# Tuning a minibinder to a mixed polar and hydrophobic enzyme surface

A surface that mixes charged side chains, exposed backbone and hydrophobic patches poses a problem: a binder must cover the greasy parts without stranding the polar groups it buries. Such a site on 1-(5-phosphoribosyl)-5-[(5-phosphoribosylamino)methylideneamino] imidazole-4-carboxamide isomerase was the target of a 94-residue minibinder.

Target sequence: MTTSAQSVLELLPAVDIVDGQAVRLLQGEAGSETSYGTPLEAALNWQNDGAEWVHMVDLDAAFGRGNNAALISDVVSQLNVKVELSGGLRDDESLERALELGVARVNLGTAALENPEWTRKAIDRFGDKIAVGLDVRGTTLAGRGWTKEGGDLWEVLARLEDAGCARYVVTDVTKDGTLQGPNVELLRQMVEKTGKPVVASGGISSLEDLRVLRELVPLGVEGAIVGKALYAGAFTLPEALDVAGRR

Starting binder: MKETYEQLKELAEQFKEETGESEENYQKLIDLIENAESDEEAVKKSGADLSGLTVDQIILGFFHDLNKAKEAKDFEAFKKVLKLFLSFLKIAEQ

This is the structural model for those sequences.
Amino acid sequence: MTTSAQSVLELLPAVDIVDGQAVRLLQGEAGSETSYGTPLEAALNWQNDGAEWVHMVDLDAAFGRGNNAALISDVVSQLNVKVELSGGLRDDESLERALELGVARVNLGTAALENPEWTRKAIDRFGDKIAVGLDVRGTTLAGRGWTKEGGDLWEVLARLEDAGCARYVVTDVTKDGTLQGPNVELLRQMVEKTGKPVVASGGISSLEDLRVLRELVPLGVEGAIVGKALYAGAFTLPEALDVAGRR
Amino acid sequence: MKETYEQLKELAEQFKEETGESEENYQKLIDLIENAESDEEAVKKSGADLSGLTVDQIILGFFHDLNKAKEAKDFEAFKKVLKLFLSFLKIAEQ
């Protein structure tokens, strides 16, 4: 084993949940979501492929159609890997419910931008179980619905740093869904401004993208959420884990 | 995004075929798709919290709502969701 193998980019394969199913948008079928079975089946497949994390998104909660909390609780109880949960986490009730499910981490979005005092209290209470998602367009944060009301990225980051935020999930909204690769320059700027872990999201399309992100691990880019590239078959999770420094 | 617009046209056709909707209402849906404009206020009023989601996740969520309106044979609901989805697509393209 070489000493250079100490840099590891943590990979979080995504599981998107709608109506109790693990779903993806499949190319070629008009308006069709493709079910990949139950969320448990999808998460176990990623676990069996060697993932140590699964990034779960409750799309029903995000769209205001209820939630999948009972299902997620059941899934988490049957996994040996850590779960990060996103979607619909906007108040004490939803946050406490999510953390009671046994997830290792939750990802806050609009609440961090719209309710800074609540967000600070959530960070105070739960520490490194809180990650804040930053949807970036240029130097501006996208707000609800990716509109331009999110504010200045660097002012919001400074506020979150003052609140003691432990981790950020960073998405360049202009690259998301494009398979054009991650915004490496944005990620570099983020890790220079914060001493906290940064997780990359969006744009990952190839094993080379993962190699590039892995080079940023010593600077503070601790991991990457991977969805579309895995489900479209651009690479397998075992191939990605190998490139990311996991054997 | 071009494939998403084509998928929306196909879904509008499915709506007509499955619900028996008029050719005139079908053409209204096609006109909306072809002349889509952003409406940031409508997206904000929708109540959905799309922050922290990927483009694909948002698209998936909207297609789910369109399919629910189709299953309910509800043209006005389908049109309303379609307008909102088109606004999001235009915002995302900026």

All structures and outcomes here were computed predictions, and binding was never measured. A script made each mutant from the incumbent, the best design so far. Residues belong to the binder unless identified as the target's.

## 1. Positions 14 and 50

Glutamine 14 to tyrosine with leucine 50 to phenylalanine ranked about level with the start, which remained the incumbent. Both residues at 14 only grazed target Ala30, and Phe50 lay against target Phe63 and Gly145 as leucine had. The rings apparently offered little extra.

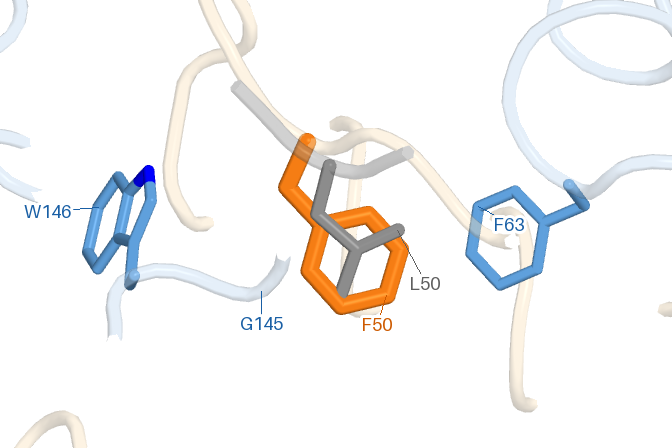
Leucine 50 to phenylalanine, with the old side chain gray, the new one orange, and target Phe63, Gly145 and Trp146 blue. The close-ups each come from a single predicted structure, whose polar contacts are dashed; a bond that most other predictions lack is treated as absent in the text.

## 2. Positions 62 and 84

Phenylalanine 62 to tryptophan with leucine 84 to tyrosine ranked better and became the incumbent. Trp62 preserved the contact with target Phe63, while position 84 had no consistent target partner before or after. The broader indole may have covered the target's ring more fully, although Tyr84 could have helped through the binder's fold.

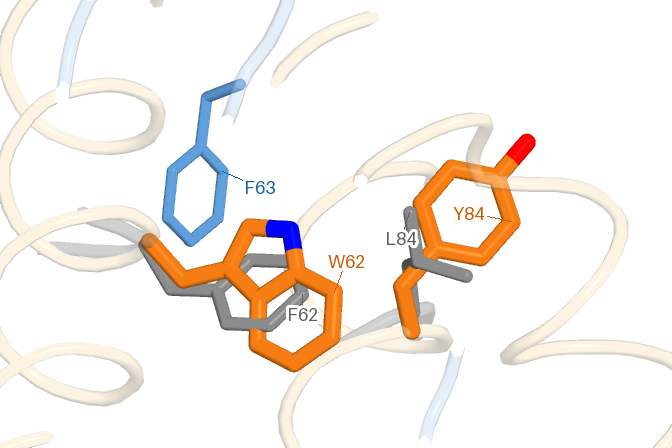
Phenylalanine 62 to tryptophan and leucine 84 to tyrosine, with target Phe63.

## 3. Positions 55 and 59

Valine 55 to leucine and isoleucine 59 to alanine were expected to give a stronger binder, and both were kept. Leu55 retained the packing against target Trp146 and the backbone hydrogen bond to target Asp176. Ala59 only brushed target Leu25, where isoleucine had packed. New contacts did not explain the gain, but both edits replaced beta-branched residues with ones that generally suit helices better.

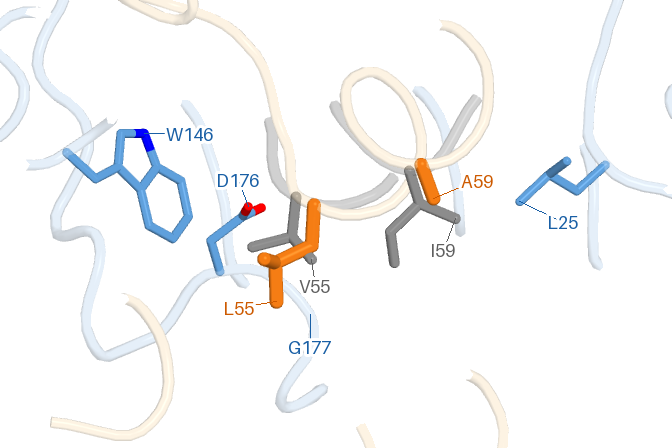
Valine 55 to leucine and isoleucine 59 to alanine, with target Leu25, Trp146 and Asp176.

## 4. Positions 50 and 61

Leucine 50 to phenylalanine with glycine 61 to leucine ranked far worse and was discarded. Phe50 added a contact with target Trp146. Leu61 pressed against target Leu59, Phe63 and Arg65, but lost glycine's backbone hydrogen bond to that arginine. Since mutant 1 had tolerated Phe50, crowding at 61 was the likelier cause.

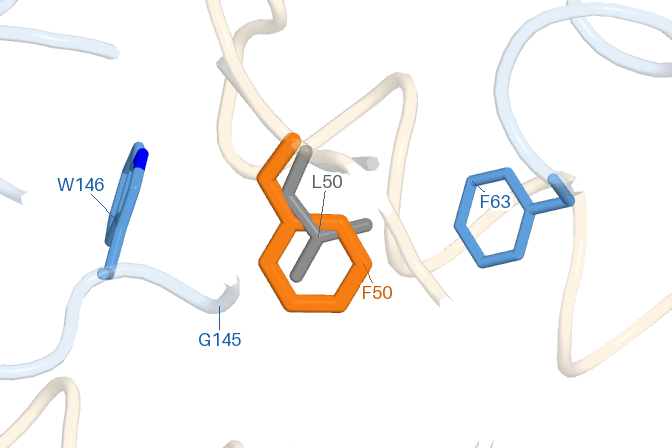
Leucine 50 to phenylalanine, with target Phe63, Gly145 and Trp146.

## 5. Positions 53 and 57

A weaker binder was predicted for leucine 53 to tyrosine with glutamine 57 to serine, so the incumbent stayed. Tyr53 left target Leu59 and hydrogen-bonded to the backbone of target Gly87 and Gly88. Ser57 still bonded to target Asp16 but no longer packed against it or target Leu59. The new polar contacts may not have repaid the lost packing.

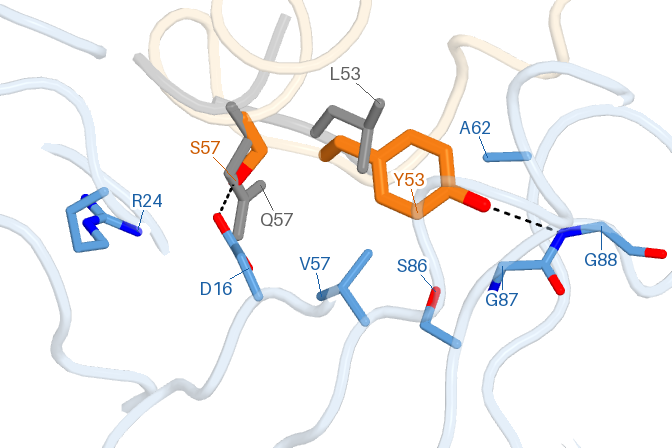
Leucine 53 to tyrosine and glutamine 57 to serine, with target Asp16, Val57, Ala62, Gly87 and Gly88.

## 6. Positions 10 and 88

Glutamate 10 to lysine with phenylalanine 88 to tyrosine left the ranking essentially unchanged, and neither was adopted. Position 10 still met target Ala30, and position 88 still met target Trp146. Neither the reversed charge nor the added hydroxyl found a polar partner on the target.

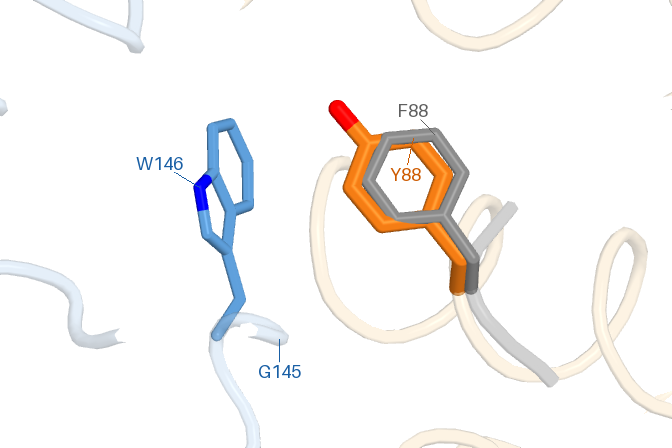
Phenylalanine 88 to tyrosine, with target Gly145 and Trp146.

## 7. Positions 57 and 61

The mutant combining glutamine 57 to tryptophan and glycine 61 to aspartate ranked far worse and was dropped. In the incumbent, Gln57 hydrogen-bonded to target Asp16, and the Gly61 backbone to target Arg65. The mutant could not be placed reliably, leaving its contacts unknown. Added bulk at either position might have prevented helix 4 from seating.

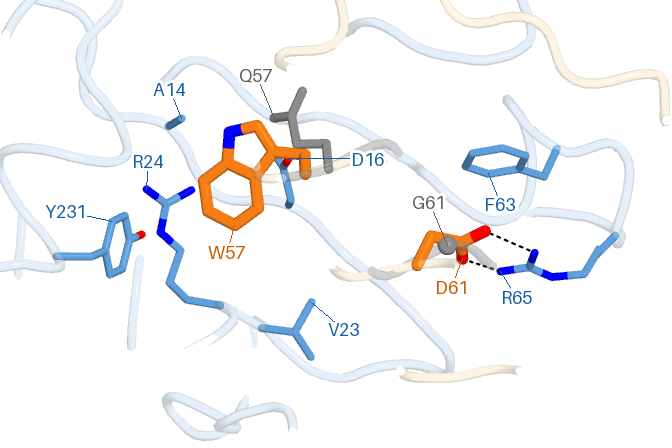
Glutamine 57 to tryptophan and glycine 61 to aspartate, with target Asp16, Phe63 and Arg65.

## 8. Positions 28, 52, 60 and 75

Lysine 28 to isoleucine, glycine 52 to asparagine, leucine 60 to isoleucine and phenylalanine 75 to tyrosine together ranked better, making a new incumbent. Asn52 kept the backbone hydrogen bond to target Asp135, added a bond to the backbone of target Leu108 and touched target Gly133. Nearby, Leu50 gained a backbone bond to target Arg144.

Ile60 held most of leucine's contacts, losing target Val18, while positions 28 and 75 had no persistent ones. A better-anchored loop was a plausible explanation, but no edit was tested alone.

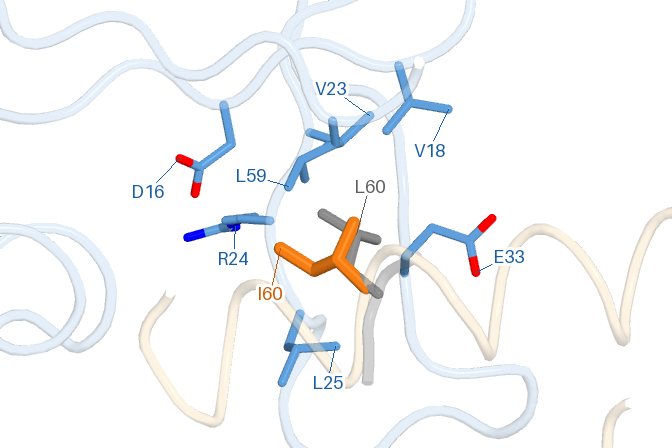
Leucine 60 to isoleucine, with target Val18, Val23, Arg24, Leu25, Glu33 and Leu59.

## 9. Positions 11 and 49

With leucine 11 to threonine and aspartate 49 to tryptophan, the design was expected to be a far weaker binder and was rejected. Position 11 remained peripheral. Trp49 spread across target Ala62, Arg90, Thr110, Ala111 and Arg144, but gave up aspartate's salt bridge to target Arg90 and hydrogen bond to target Thr110. Wider coverage was perhaps a poor substitute for matched polar groups.

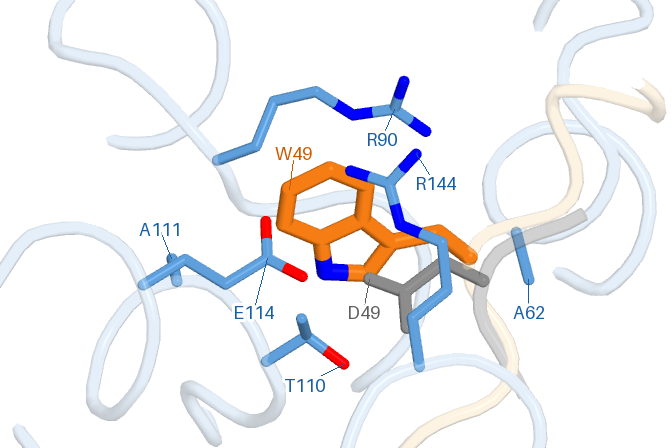
Aspartate 49 to tryptophan, with target Ala62, Arg90, Thr110 and Arg144.

## 10. Positions 52 and 61

Asparagine 52 to glutamine with glycine 61 to isoleucine ranked far worse, leaving the incumbent in place. Gln52 lost the bonds to target Leu108 and Asp135, lying instead against target Ala62 and Arg90. Ile61 met target Leu59 and Phe63 without the bond to target Arg65. Bulk at 61 may have displaced the binder, though the longer amide could also have contributed.

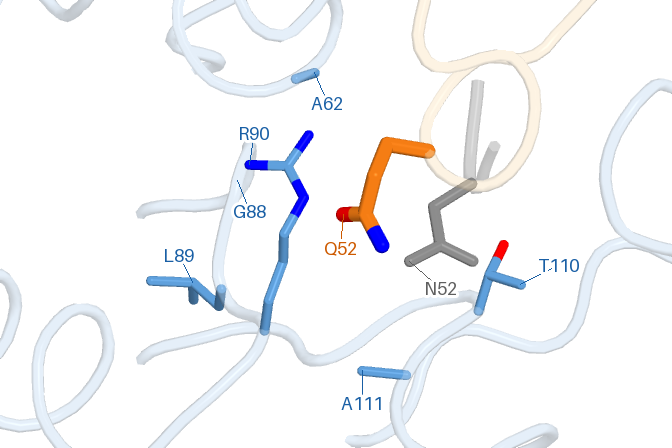
Asparagine 52 to glutamine, with the old binder overlaid on the new pose, beside target Ala62, Arg90 and Thr110.

## 11. Positions 63 and 94

Phenylalanine 63 to leucine with glutamine 94 to aspartate ranked about the same and was not carried forward. The binder's residue 63 exchanged target Leu25 for target Gly31, possibly an even trade. Its terminal residue only skimmed target Arg137 in either form.

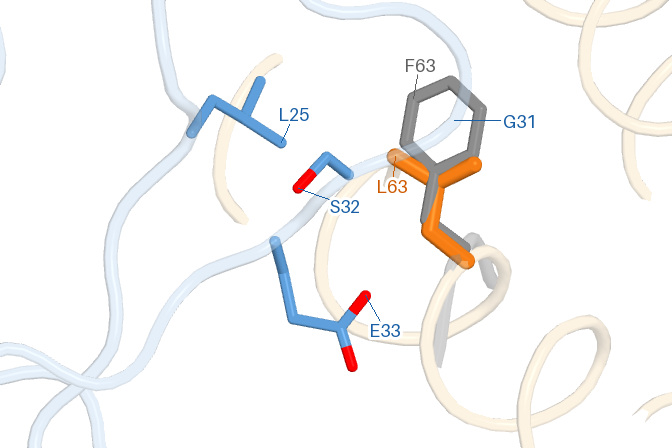
Binder phenylalanine 63 to leucine, with target Leu25, Gly31, Ser32 and Glu33.

## 12. Positions 14 and 53

Glutamine 14 to glycine and leucine 53 to valine were predicted to make a much weaker binder, and both were dropped. Gly14 lost a faint contact with target Ala30. The shorter Val53 scarcely reached target Leu59, and the backbone bond between Leu50 and target Arg144 disappeared. The loop may have loosened, while glycine could also have destabilized helix 1.

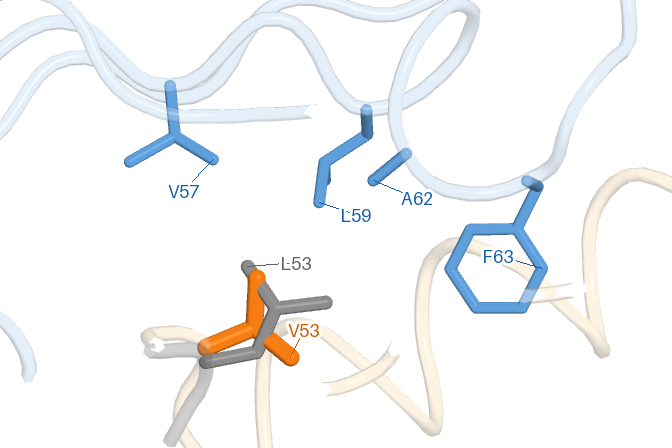
Leucine 53 to valine, with target Val57, Leu59, Ala62 and Phe63.

## 13. Positions 52 and 60

Asparagine 52 to methionine with isoleucine 60 to asparagine ranked worse and was set aside. Met52 gained packing against target Asn107, Gly109 and Val169 but lost the hydrogen bond to target Leu108. Of isoleucine's broad patch, Asn60 retained only target Leu25. Either swap between polar and hydrophobic character could have been responsible.

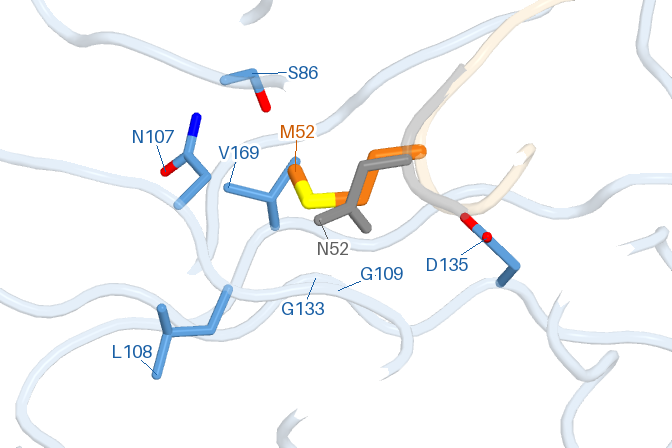
Asparagine 52 to methionine, with target Asn107, Leu108, Gly109, Gly133, Asp135 and Val169.

## 14. Positions 40, 47, 53 and 64

Glutamate 40 to aspartate, glycine 47 to histidine, leucine 53 to valine and histidine 64 to asparagine ranked far worse together, and the incumbent stood. Asp40 still touched target Thr147 but sat near the like charge of target Glu149. Position 47 stayed marginal, and Val53 again made only glancing contacts. Asn64 hydrogen-bonded to target Asp19 in place of target Glu33. The echo of mutant 12 cast suspicion on valine without isolating it.

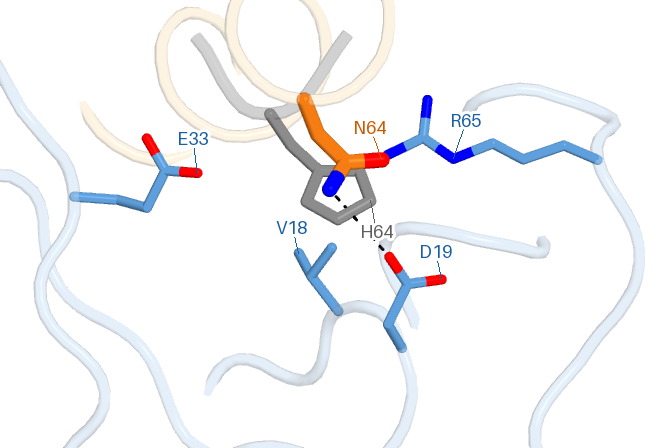
Histidine 64 to asparagine, with target Val18, Asp19, Glu33 and Arg65.

## 15. Positions 47 and 49

Glycine 47 to glutamate with aspartate 49 to glutamate was expected to be a weaker binder and was not kept. Glu47 gained a backbone hydrogen bond to target Arg144. However, Glu49 lacked the salt bridge to target Arg90, and Ser51 traded its bonds to target Thr110 for one to target Asp135. Charge alone seemed insufficient at 49, although replacing the flexible Gly47 could also have disturbed the loop.

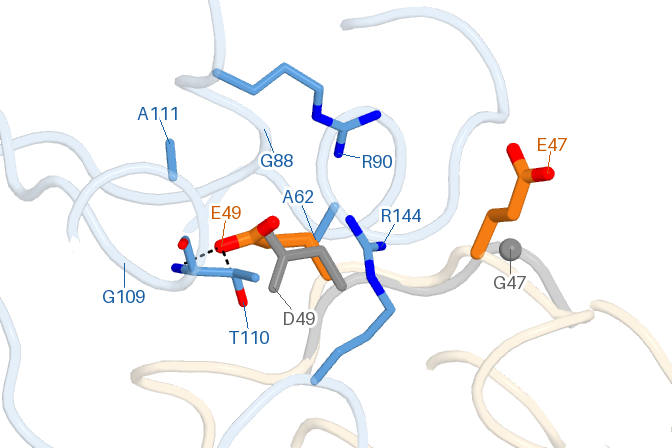
Aspartate 49 to glutamate and glycine 47 to glutamate, with target Ala62, Arg90, Thr110 and Arg144.

## The resulting design

Mutant 8 was the best overall and ranked far better than the start. It carried Ile28, Asn52, Ile60 and Tyr75, along with the inherited Leu55, Ala59, Trp62 and Tyr84.

Final sequence: MKETYEQLKELAEQFKEETGESEENYQILIDLIENAESDEEAVKKSGADLSNLTLDQIAIGWFHDLNKAKEAKDYEAFKKVLKYFLSFLKIAEQ

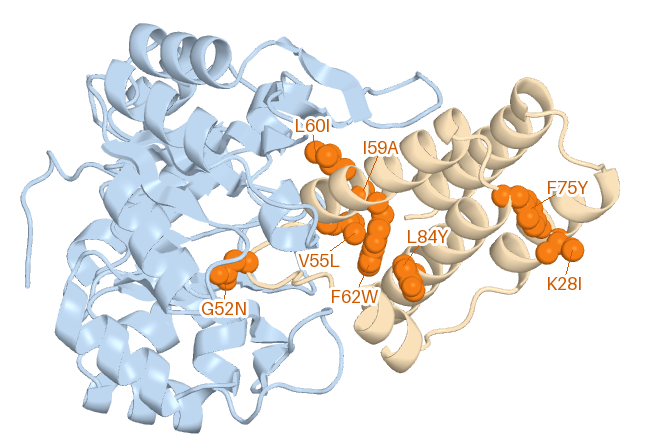
The final complex, with the target pale blue, the binder pale orange and side chains differing from the start as orange spheres.

## What the predictions favored

The loop at 48–54 and helix 4 carried most of the modelled interface. Because edits came in groups, individual preferences remained inferences.

In the loop, the predictions favored short polar side chains: Asp49 for target Arg90, Ser51 for target Thr110, and Asn52 for the backbone of target Leu108. Along the helix, Asp56, Gln57, His64 and Asp65 paired with target Lys228, Asp16, Glu33 and Arg65, respectively. The favored packing came from Leu53 against target Leu59, Leu55 and an aromatic residue 88 against target Trp146, an aliphatic residue 60 across target Val23 to Leu25, and Trp62 against target Phe63. Alanine sufficed at 59.

The clearest thing to avoid was replacing Gly61, since every mutant that did so ranked far worse. Designs also fared poorly when they enlarged Asp49, replaced Leu53 or Gln57, lengthened Asn52 or made residue 60 polar, even when new contacts appeared.